Engineer: How does a minibinder grip a site that mixes basic side chains, acidic loops and a few exposed rings? The target is phosphoglycerate mutase from Halieaceae.

Target sequence: MKTLHLLRHAKSSQDESGLEDRERGLTARGEQDAPRMGAALADELEPMVIVVSAARRAQLTLEGLCAGWPGLGDLEHRTEGALYTFDGDNLQDWLRTQAGAGDSLFLIGHNPAFTDLINQLVGEKAIDNLPTAGYARLQLDIDDWPKLWPGCGTLERVIRPKEL

Starting binder: MSIREERLEELKNLLDEYEEMNAELAKKGDYKAIDLERLERFKKEYAELEGMDPEEFEDIYEQLGDDMFEQVMYLKQRIEKLNQ

This is the structural model for those sequences.
């Protein structure tokens, strides 16, 4: 049994003309939502290493989580270029390369890749849309990450920032 | 031009781009990526923005903008893959 934690980056600006997509930052609302989500997760989880997309908005979301989640900032989090993708098939491929990565993976990344990944792993439409700063937790019926298959998972938990 | 008008224009450009890319994928036969129901939802949500109170407008604009933008990025990624 493996646990997959997914957090979509917080709200980002669309009107920063002249910037590459990777360089876009968060809105004021995104800056508020990230630490609130961090505090909510701290109520349910111990701090764990997070694998985060290289996009600036994902990096800033992690910073916000650390601000709201005691102890999270003390860990060595990992930036992973492969998480800068919008396609859930790419995420399944990446997860299958994670042989021996432990019992849990916590990812910060992008939609629709995350929403699609959730539905692919559950094997049916379990969620219509994971919102910005939204969190999902899946339990996967596999012994190691390379054994990942479409339909191996159950959507156990979703937390949306508007619920906080 | 007001900030509100600029934001509506920004979303309209994203919406038009999303529609064009759905059409391009249909021409290339990639029906997995096409989502005409989402296109219609985006059009409806865009139309509803014009009448919203200022505070409600900002919340919906930001969320809708993030959702439209990432859908466009997904379709660009699919089209790019098909051209390889």
């Amino acid at each position: 049994m493996k646990t997959l934690h997914l957090l979509r980056h917080a709200k980002s600006s669309q009107d920063e003309s002249g910037l590459e997509d990777r360089e876009r930052g968060l809105t004021a609302r995104g800056e508020q939502d990230a630490p609130r989500m961090g505090a909510a997760l701290a109520d349910e989880l111990e701090p764990m290493v997070i694998v985060v997309s290289a996009a600036r908005r994902a990096q800033l979301t992690l910073e916000g989580l650390c601000a709201g989640w005691p102890g999270l900032g003390d860990l060595e989090h990992r930036t992973e270029g492969a998480l800068y993708t919008f396609d859930g098939d790419n995420l399944q491929d990446w997860l299958r390369t994670q042989a021996g990565a432990g019992d849990s993976l916590f990812l910060i990344g992008h939609n629709p890749a995350f929403t699609d990944l959730i539905n692919q792993l559950v094997g049916e439409k379990a969620i219509d849309n994971l919102p910005t700063a939204g969190y999902a937790r899946l339990q996967l019926d596999i012994d190691d990450w390379p054994k990942l298959w479409p339909g191996c998972g159950t959507l156990e938990r979703v937390i949306r920032p508007k619920e906080l | 031009m007001s900030i509100r008008e600029e934001r509506l224009e920004e979303l309209k450009n994203l919406l038009d781009e999303y529609e064009e890319m759905n059409a391009e994928l249909a021409k290339k036969g990639d029906y997995k990526a096409i989502d005409l129901e989402r296109l219609e939802r985006f059009k409806k949500e865009y139309a509803e923005l014009e009448g919203m109170d200022p505070e409600e407008f900002e919340d919906i604009y930001e969320q809708l903008g993030d959702d439209m933008f990432e859908q466009v990025m997904y379709l660009k990624q699919r089209i790019e893959k098909l051209n390889q």

Analyst: It has to complement each patch in turn, here mostly with its third helix. All structures and binding outcomes we discuss are predictions from modelled interfaces, not measurements. Each variant mutates the binder and is compared with the incumbent, the best design so far.

Engineer: What does D59Q do?

Analyst: Predicted binding is reduced. D59, in helix 3, forms a salt bridge with target R29, while the neutral glutamine finds no lasting partner. The lost charge may contribute, but contacts also change elsewhere.

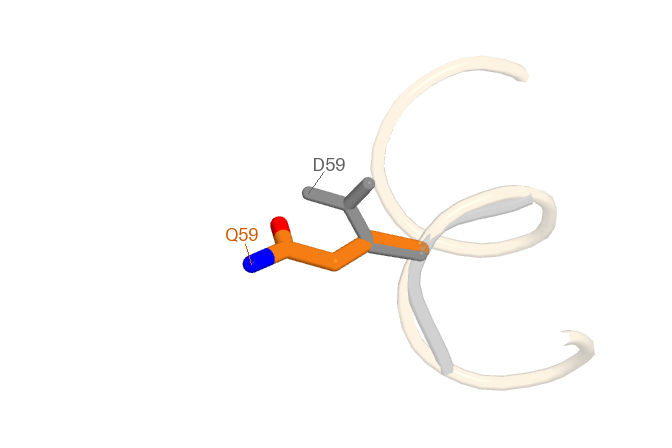
D59Q, with the old binder laid onto the new pose, the old side chain gray and the new orange; target residues, blue in close-ups, are too distant to appear. Each close-up shows one of several predicted models, with close polar atoms joined by dashes; the text follows the consensus of the predictions, so the two can differ.

Engineer: And K32Y+E70A?

Analyst: The modelled interaction gets weaker. In a binder loop, Y32 replaces a salt bridge to target D89 with a hydrogen bond. In helix 3, E70 pairs with target R8, hydrogen-bonds to H9 and the N111 backbone, and rests against F86; alanine only touches N111. Stripping a carboxylate from that polar pocket looks costly, though the mutations are not separated.

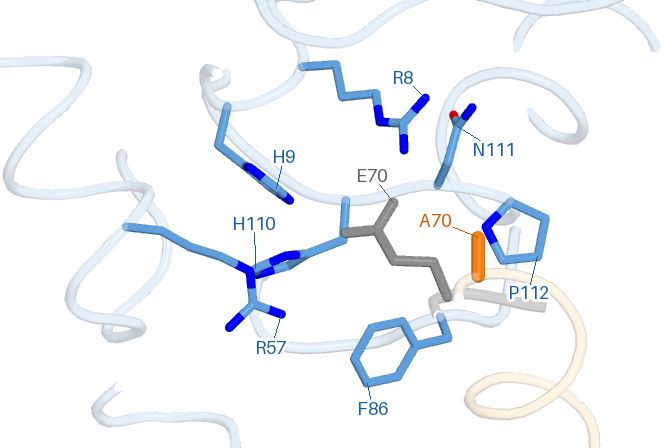
E70A among target R8, H9, R57, F86, H110, N111 and P112.

Engineer: What about M73Y+Q77T, both in helix 3?

Analyst: Predicted binding drops. Y73 lies against target D21 and F86, as methionine does. Q77 hydrogen-bonds to target T85 and the F86 backbone, and the shorter threonine keeps neither bond. Lost reach is a plausible cause, but the bulkier tyrosine could also matter.

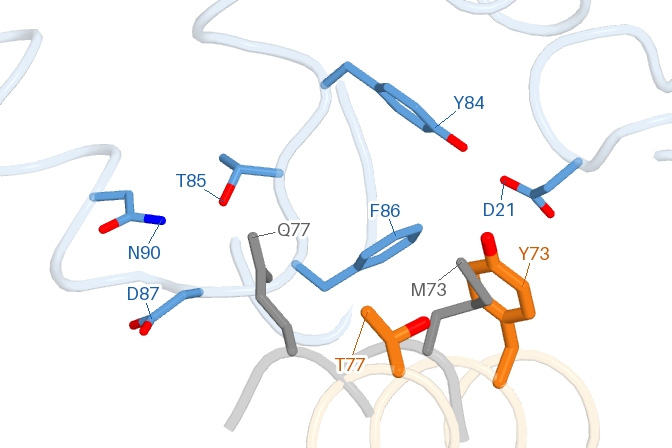
M73Y+Q77T near target D21, T85, F86 and D87.

Engineer: What happens with D59P?

Analyst: Predicted binding is essentially unchanged, so the starting design stays. Proline gives up the salt bridge to target R29 just as glutamine does, so that loss alone cannot explain D59Q. Binder R7 gains a salt bridge to target D15, which might compensate, but the contacts do not settle it.

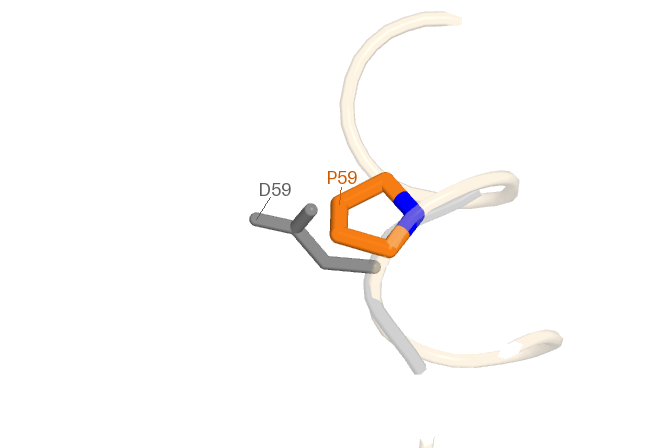
D59P, with the old binder laid onto the new pose and no target residue near enough to draw.

Engineer: How does Q71F fare?

Analyst: The modelled interaction gets much weaker. Q71, in helix 3, sits against target P112. An aromatic ring can suit a proline, but this variant cannot be placed reliably on the target. Crowding by the rigid ring is only a guess.

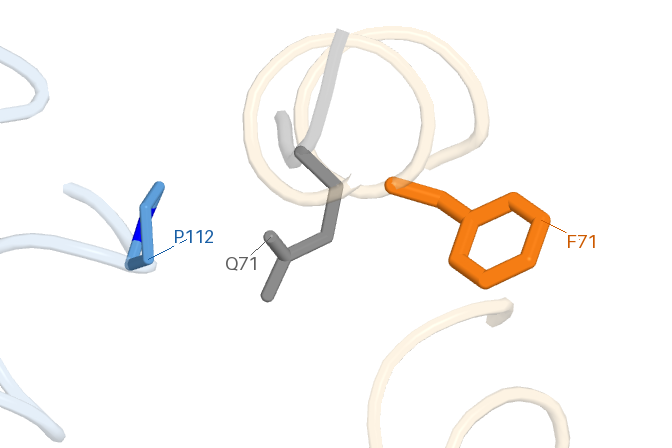
Q71F beside target P112.

Engineer: What about E10R, in helix 1?

Analyst: Predicted binding is improved, and this becomes the incumbent. E10 touches target Q14 but puts a negative charge near target D15. Arginine holds no consistent contact in this model, so relief of repulsion is the likely benefit. In helix 2, E37 and R38 also gain salt bridges to target K125 and D116, respectively.

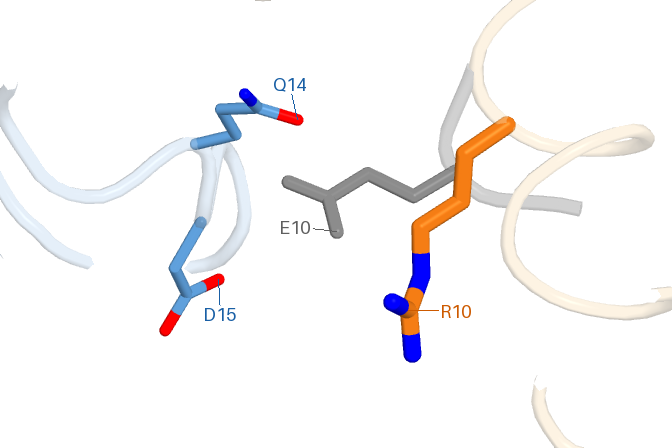
E10R near target Q14 and D15.

Engineer: And F69R on that background?

Analyst: The modelled interaction gets stronger, so R69 is carried forward with R10. F69, in helix 3, rests against target D21 and R24. Arginine still leans on R24, despite their like charges, and hydrogen-bonds to target Q14. Binder D66 also regains its bond to Q14. A side chain that engages Q14 may suit this polar edge better than the ring.

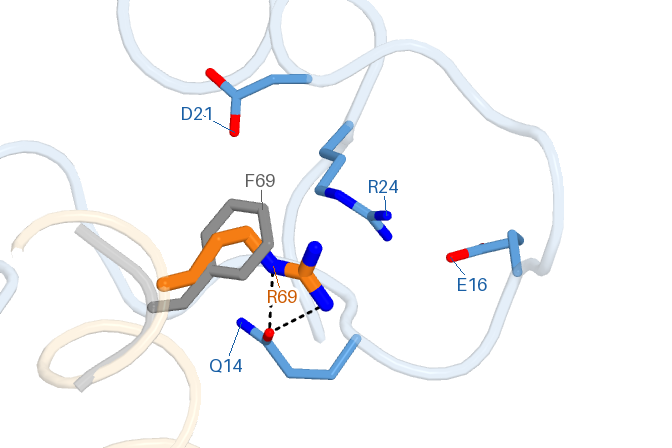
F69R with target Q14, E16, D21 and R24.

Engineer: What does A23E+Q77M give?

Analyst: Predicted binding is sharply reduced, and no trustworthy pose emerges. A23, in helix 1, has no regular target partner. Q77 touches target F86 and hydrogen-bonds to its backbone, a bond that methionine is ill equipped to replace. This variant cannot tell us which mutation is responsible.

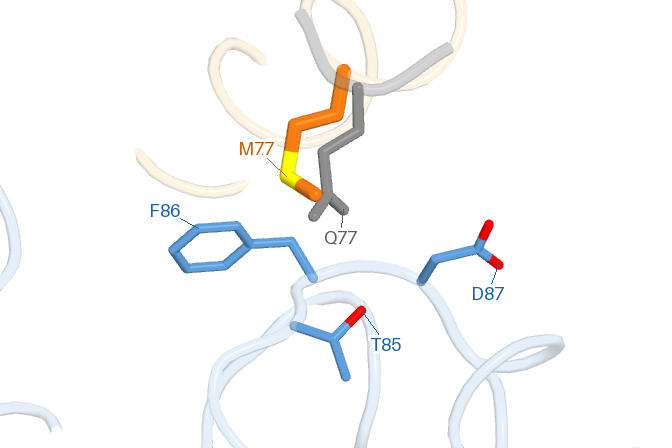
Q77M near target T85, F86 and D87.

Engineer: How does R69I compare?

Analyst: The modelled interaction holds about level, and R69 stays. Isoleucine loses the hydrogen bond to target Q14 but nestles against both Q14 and R24, with no charge repulsion. Binder D66 gains a salt bridge to R24. Position 69 apparently needs no positive charge; what arginine and isoleucine share, and phenylalanine lacks, is contact with Q14.

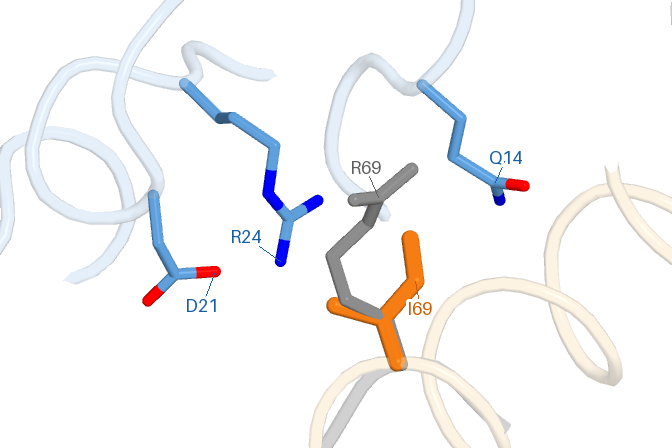
R69I with target Q14, D21 and R24.

Engineer: What about D59E+E62Y, in helix 3?

Analyst: Predicted binding falls steeply. In the incumbent, D59 pairs with target K11 and R29, while E62 lies against K11 and hydrogen-bonds to T27. E59 keeps none of its predecessor's contacts, and Y62 merely grazes target Q14. Binder R7 and R10 also lose hold of target D15. The larger side chains may fit this basic patch poorly, but neither can be blamed alone.

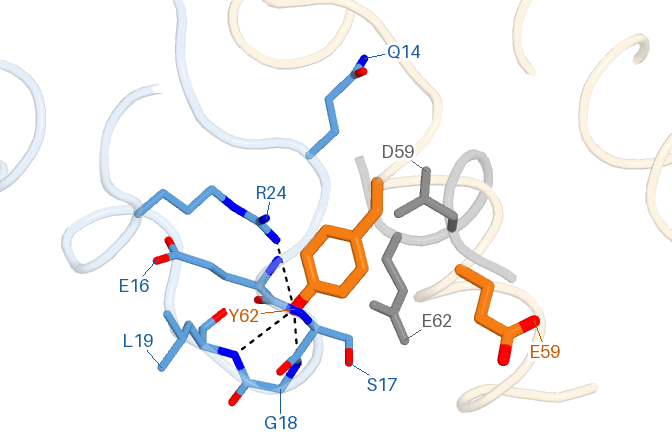
D59E+E62Y, with the old binder laid onto the new pose, near target Q14, E16, S17, G18, L19 and R24.

Engineer: And Q77M by itself?

Analyst: The modelled interaction gets far weaker, with no dependable placement of the binder. So this mutation is damaging even without A23E. Losing glutamine's hydrogen bond to the target F86 backbone may contribute, but without a pose that is uncertain.

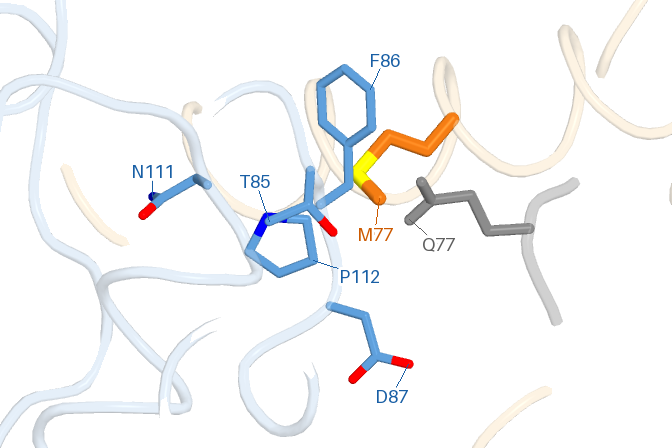
Q77M, with the variant laid onto the earlier design's pose, near target T85, F86, D87, N111 and P112.

Engineer: What does E62D change?

Analyst: Predicted binding stays about the same, and the incumbent keeps E62. The shorter aspartate retains the charge and still touches target K11 and T27, though the hydrogen bond to T27 goes. That bond seems dispensable when an acid remains in place.

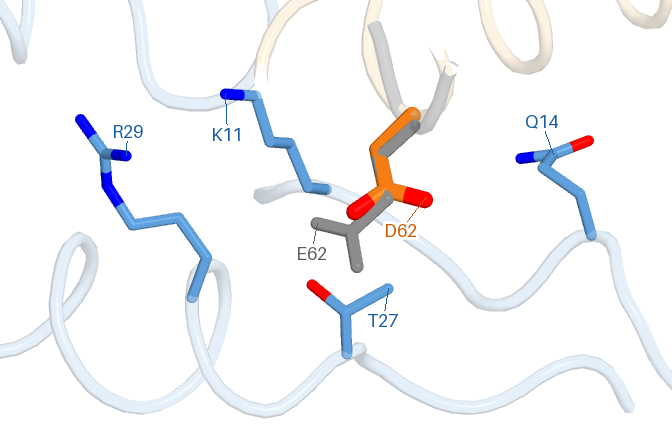
E62D with target K11, Q14, T27 and R29.

Engineer: How about Y18I+Q77M?

Analyst: Predicted binding is improved, and both mutations join the incumbent. M77 rests against target F86, a natural partner for a nonpolar side chain, without the backbone hydrogen bond. Binder R41 gains contact with target N129, and Q63 settles against target T132. Position 18, in helix 1, has no sustained target contact as either residue.

Since Q77M alone fares so poorly, Y18I changes how methionine is tolerated. It may adjust how the binder's helices sit together, but the contacts do not show how, and Y18I is not tested alone.

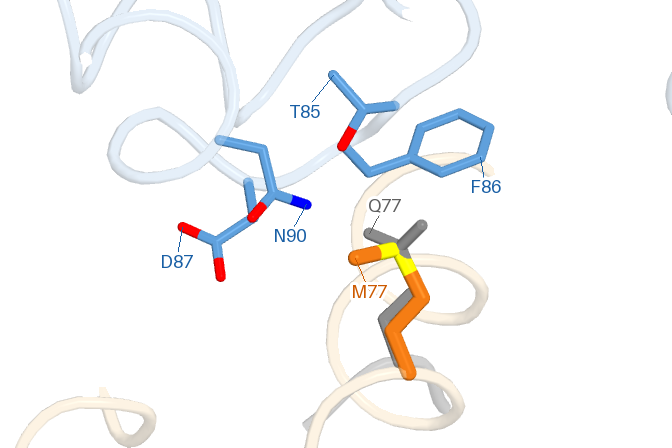
Q77M near target T85, F86, D87 and N90.

Engineer: What comes of R10A+E70R?

Analyst: The modelled interaction gets much weaker, and the binder's position becomes uncertain. In the incumbent, R10 pairs with target D15 and hydrogen-bonds to the Q14 backbone, which an alanine side chain cannot do. E70 bridges target R8 and R57 and hydrogen-bonds to H9 and H110. Arginine would bring positive charge into that basic pocket. Either mutation could plausibly do the damage.

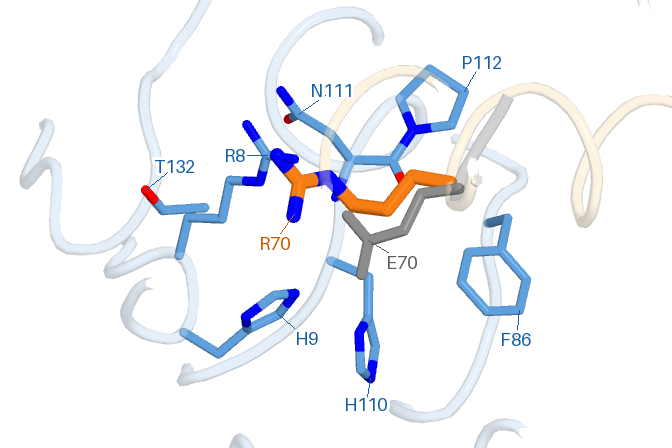
E70R, with the variant laid onto the earlier design's pose, near target R8, H9, F86, H110 and N111.

Engineer: And R7K, in helix 1?

Analyst: Predicted binding is greatly reduced. R7 forms a salt bridge with target D15, but lysine finds no stable partner. The pose shifts, binder R10 loses target Q14 and D15, and binder E58 meets target S17 and G18. Charge alone appears insufficient; arginine's reach and broad hydrogen-bonding group may be what holds this loop.

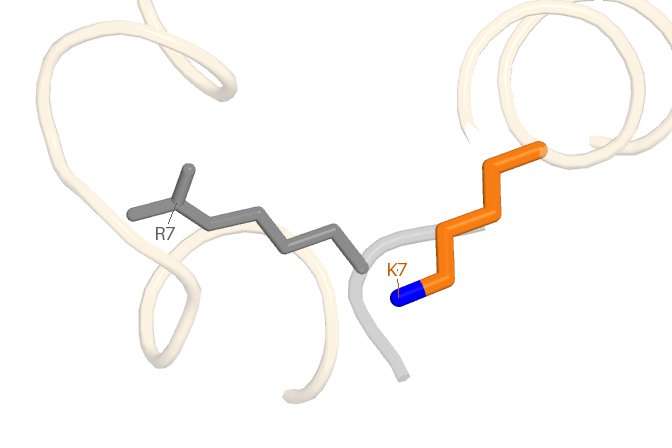
R7K, with the old binder laid onto the new pose and no target residue near enough to draw.

Engineer: Which design is best overall?

Analyst: The one carrying E10R+Y18I+F69R+Q77M. Its predicted binding is far stronger than the starting design's, and its interface is modelled with confidence.

Final binder: MSIREERLERLKNLLDEIEEMNAELAKKGDYKAIDLERLERFKKEYAELEGMDPEEFEDIYEQLGDDMREQVMYLKMRIEKLNQ

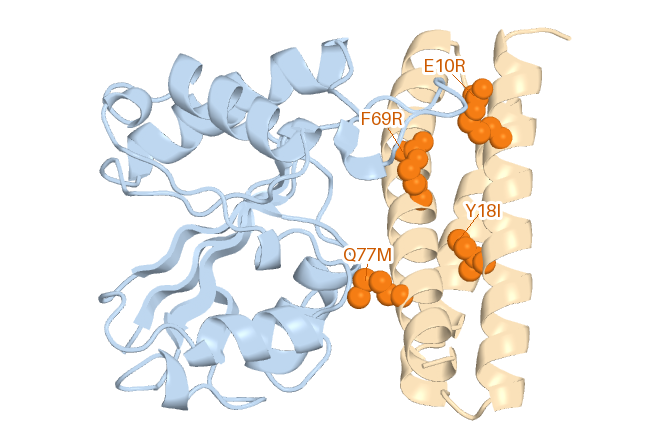
The whole final complex, with the target pale blue, the binder pale orange and side chains that differ from the start as orange spheres.

Engineer: So what does this target want from a binder?

Analyst: The predictions favor an acidic face on helix 3. E70 sits in the pocket of target R8, H9, R57 and H110, with D67 also pairing with R8 and D66 bonding to S12 and Q14. Position 62 accepts either acid beside target K11 and T27. D59 pairs with target K11 and R29, though proline is tolerated there in the starting design.

Around that face, they favor arginines at binder positions 7 and 10 opposite target D15, and arginine or isoleucine at 69 against target Q14 and R24. Binder M73, Y74 and M77 cover target F86, but M77 is favored only alongside I18. At the rim, binder K32, R38 and R78 meet target acids.

They disfavor an acid at 10, lysine at 7, glutamine at 59 and phenylalanine at 71. Replacing E70, enlarging 59 and 62 together, and combining Y73 with T77 also look risky, although that evidence comes only from paired mutations.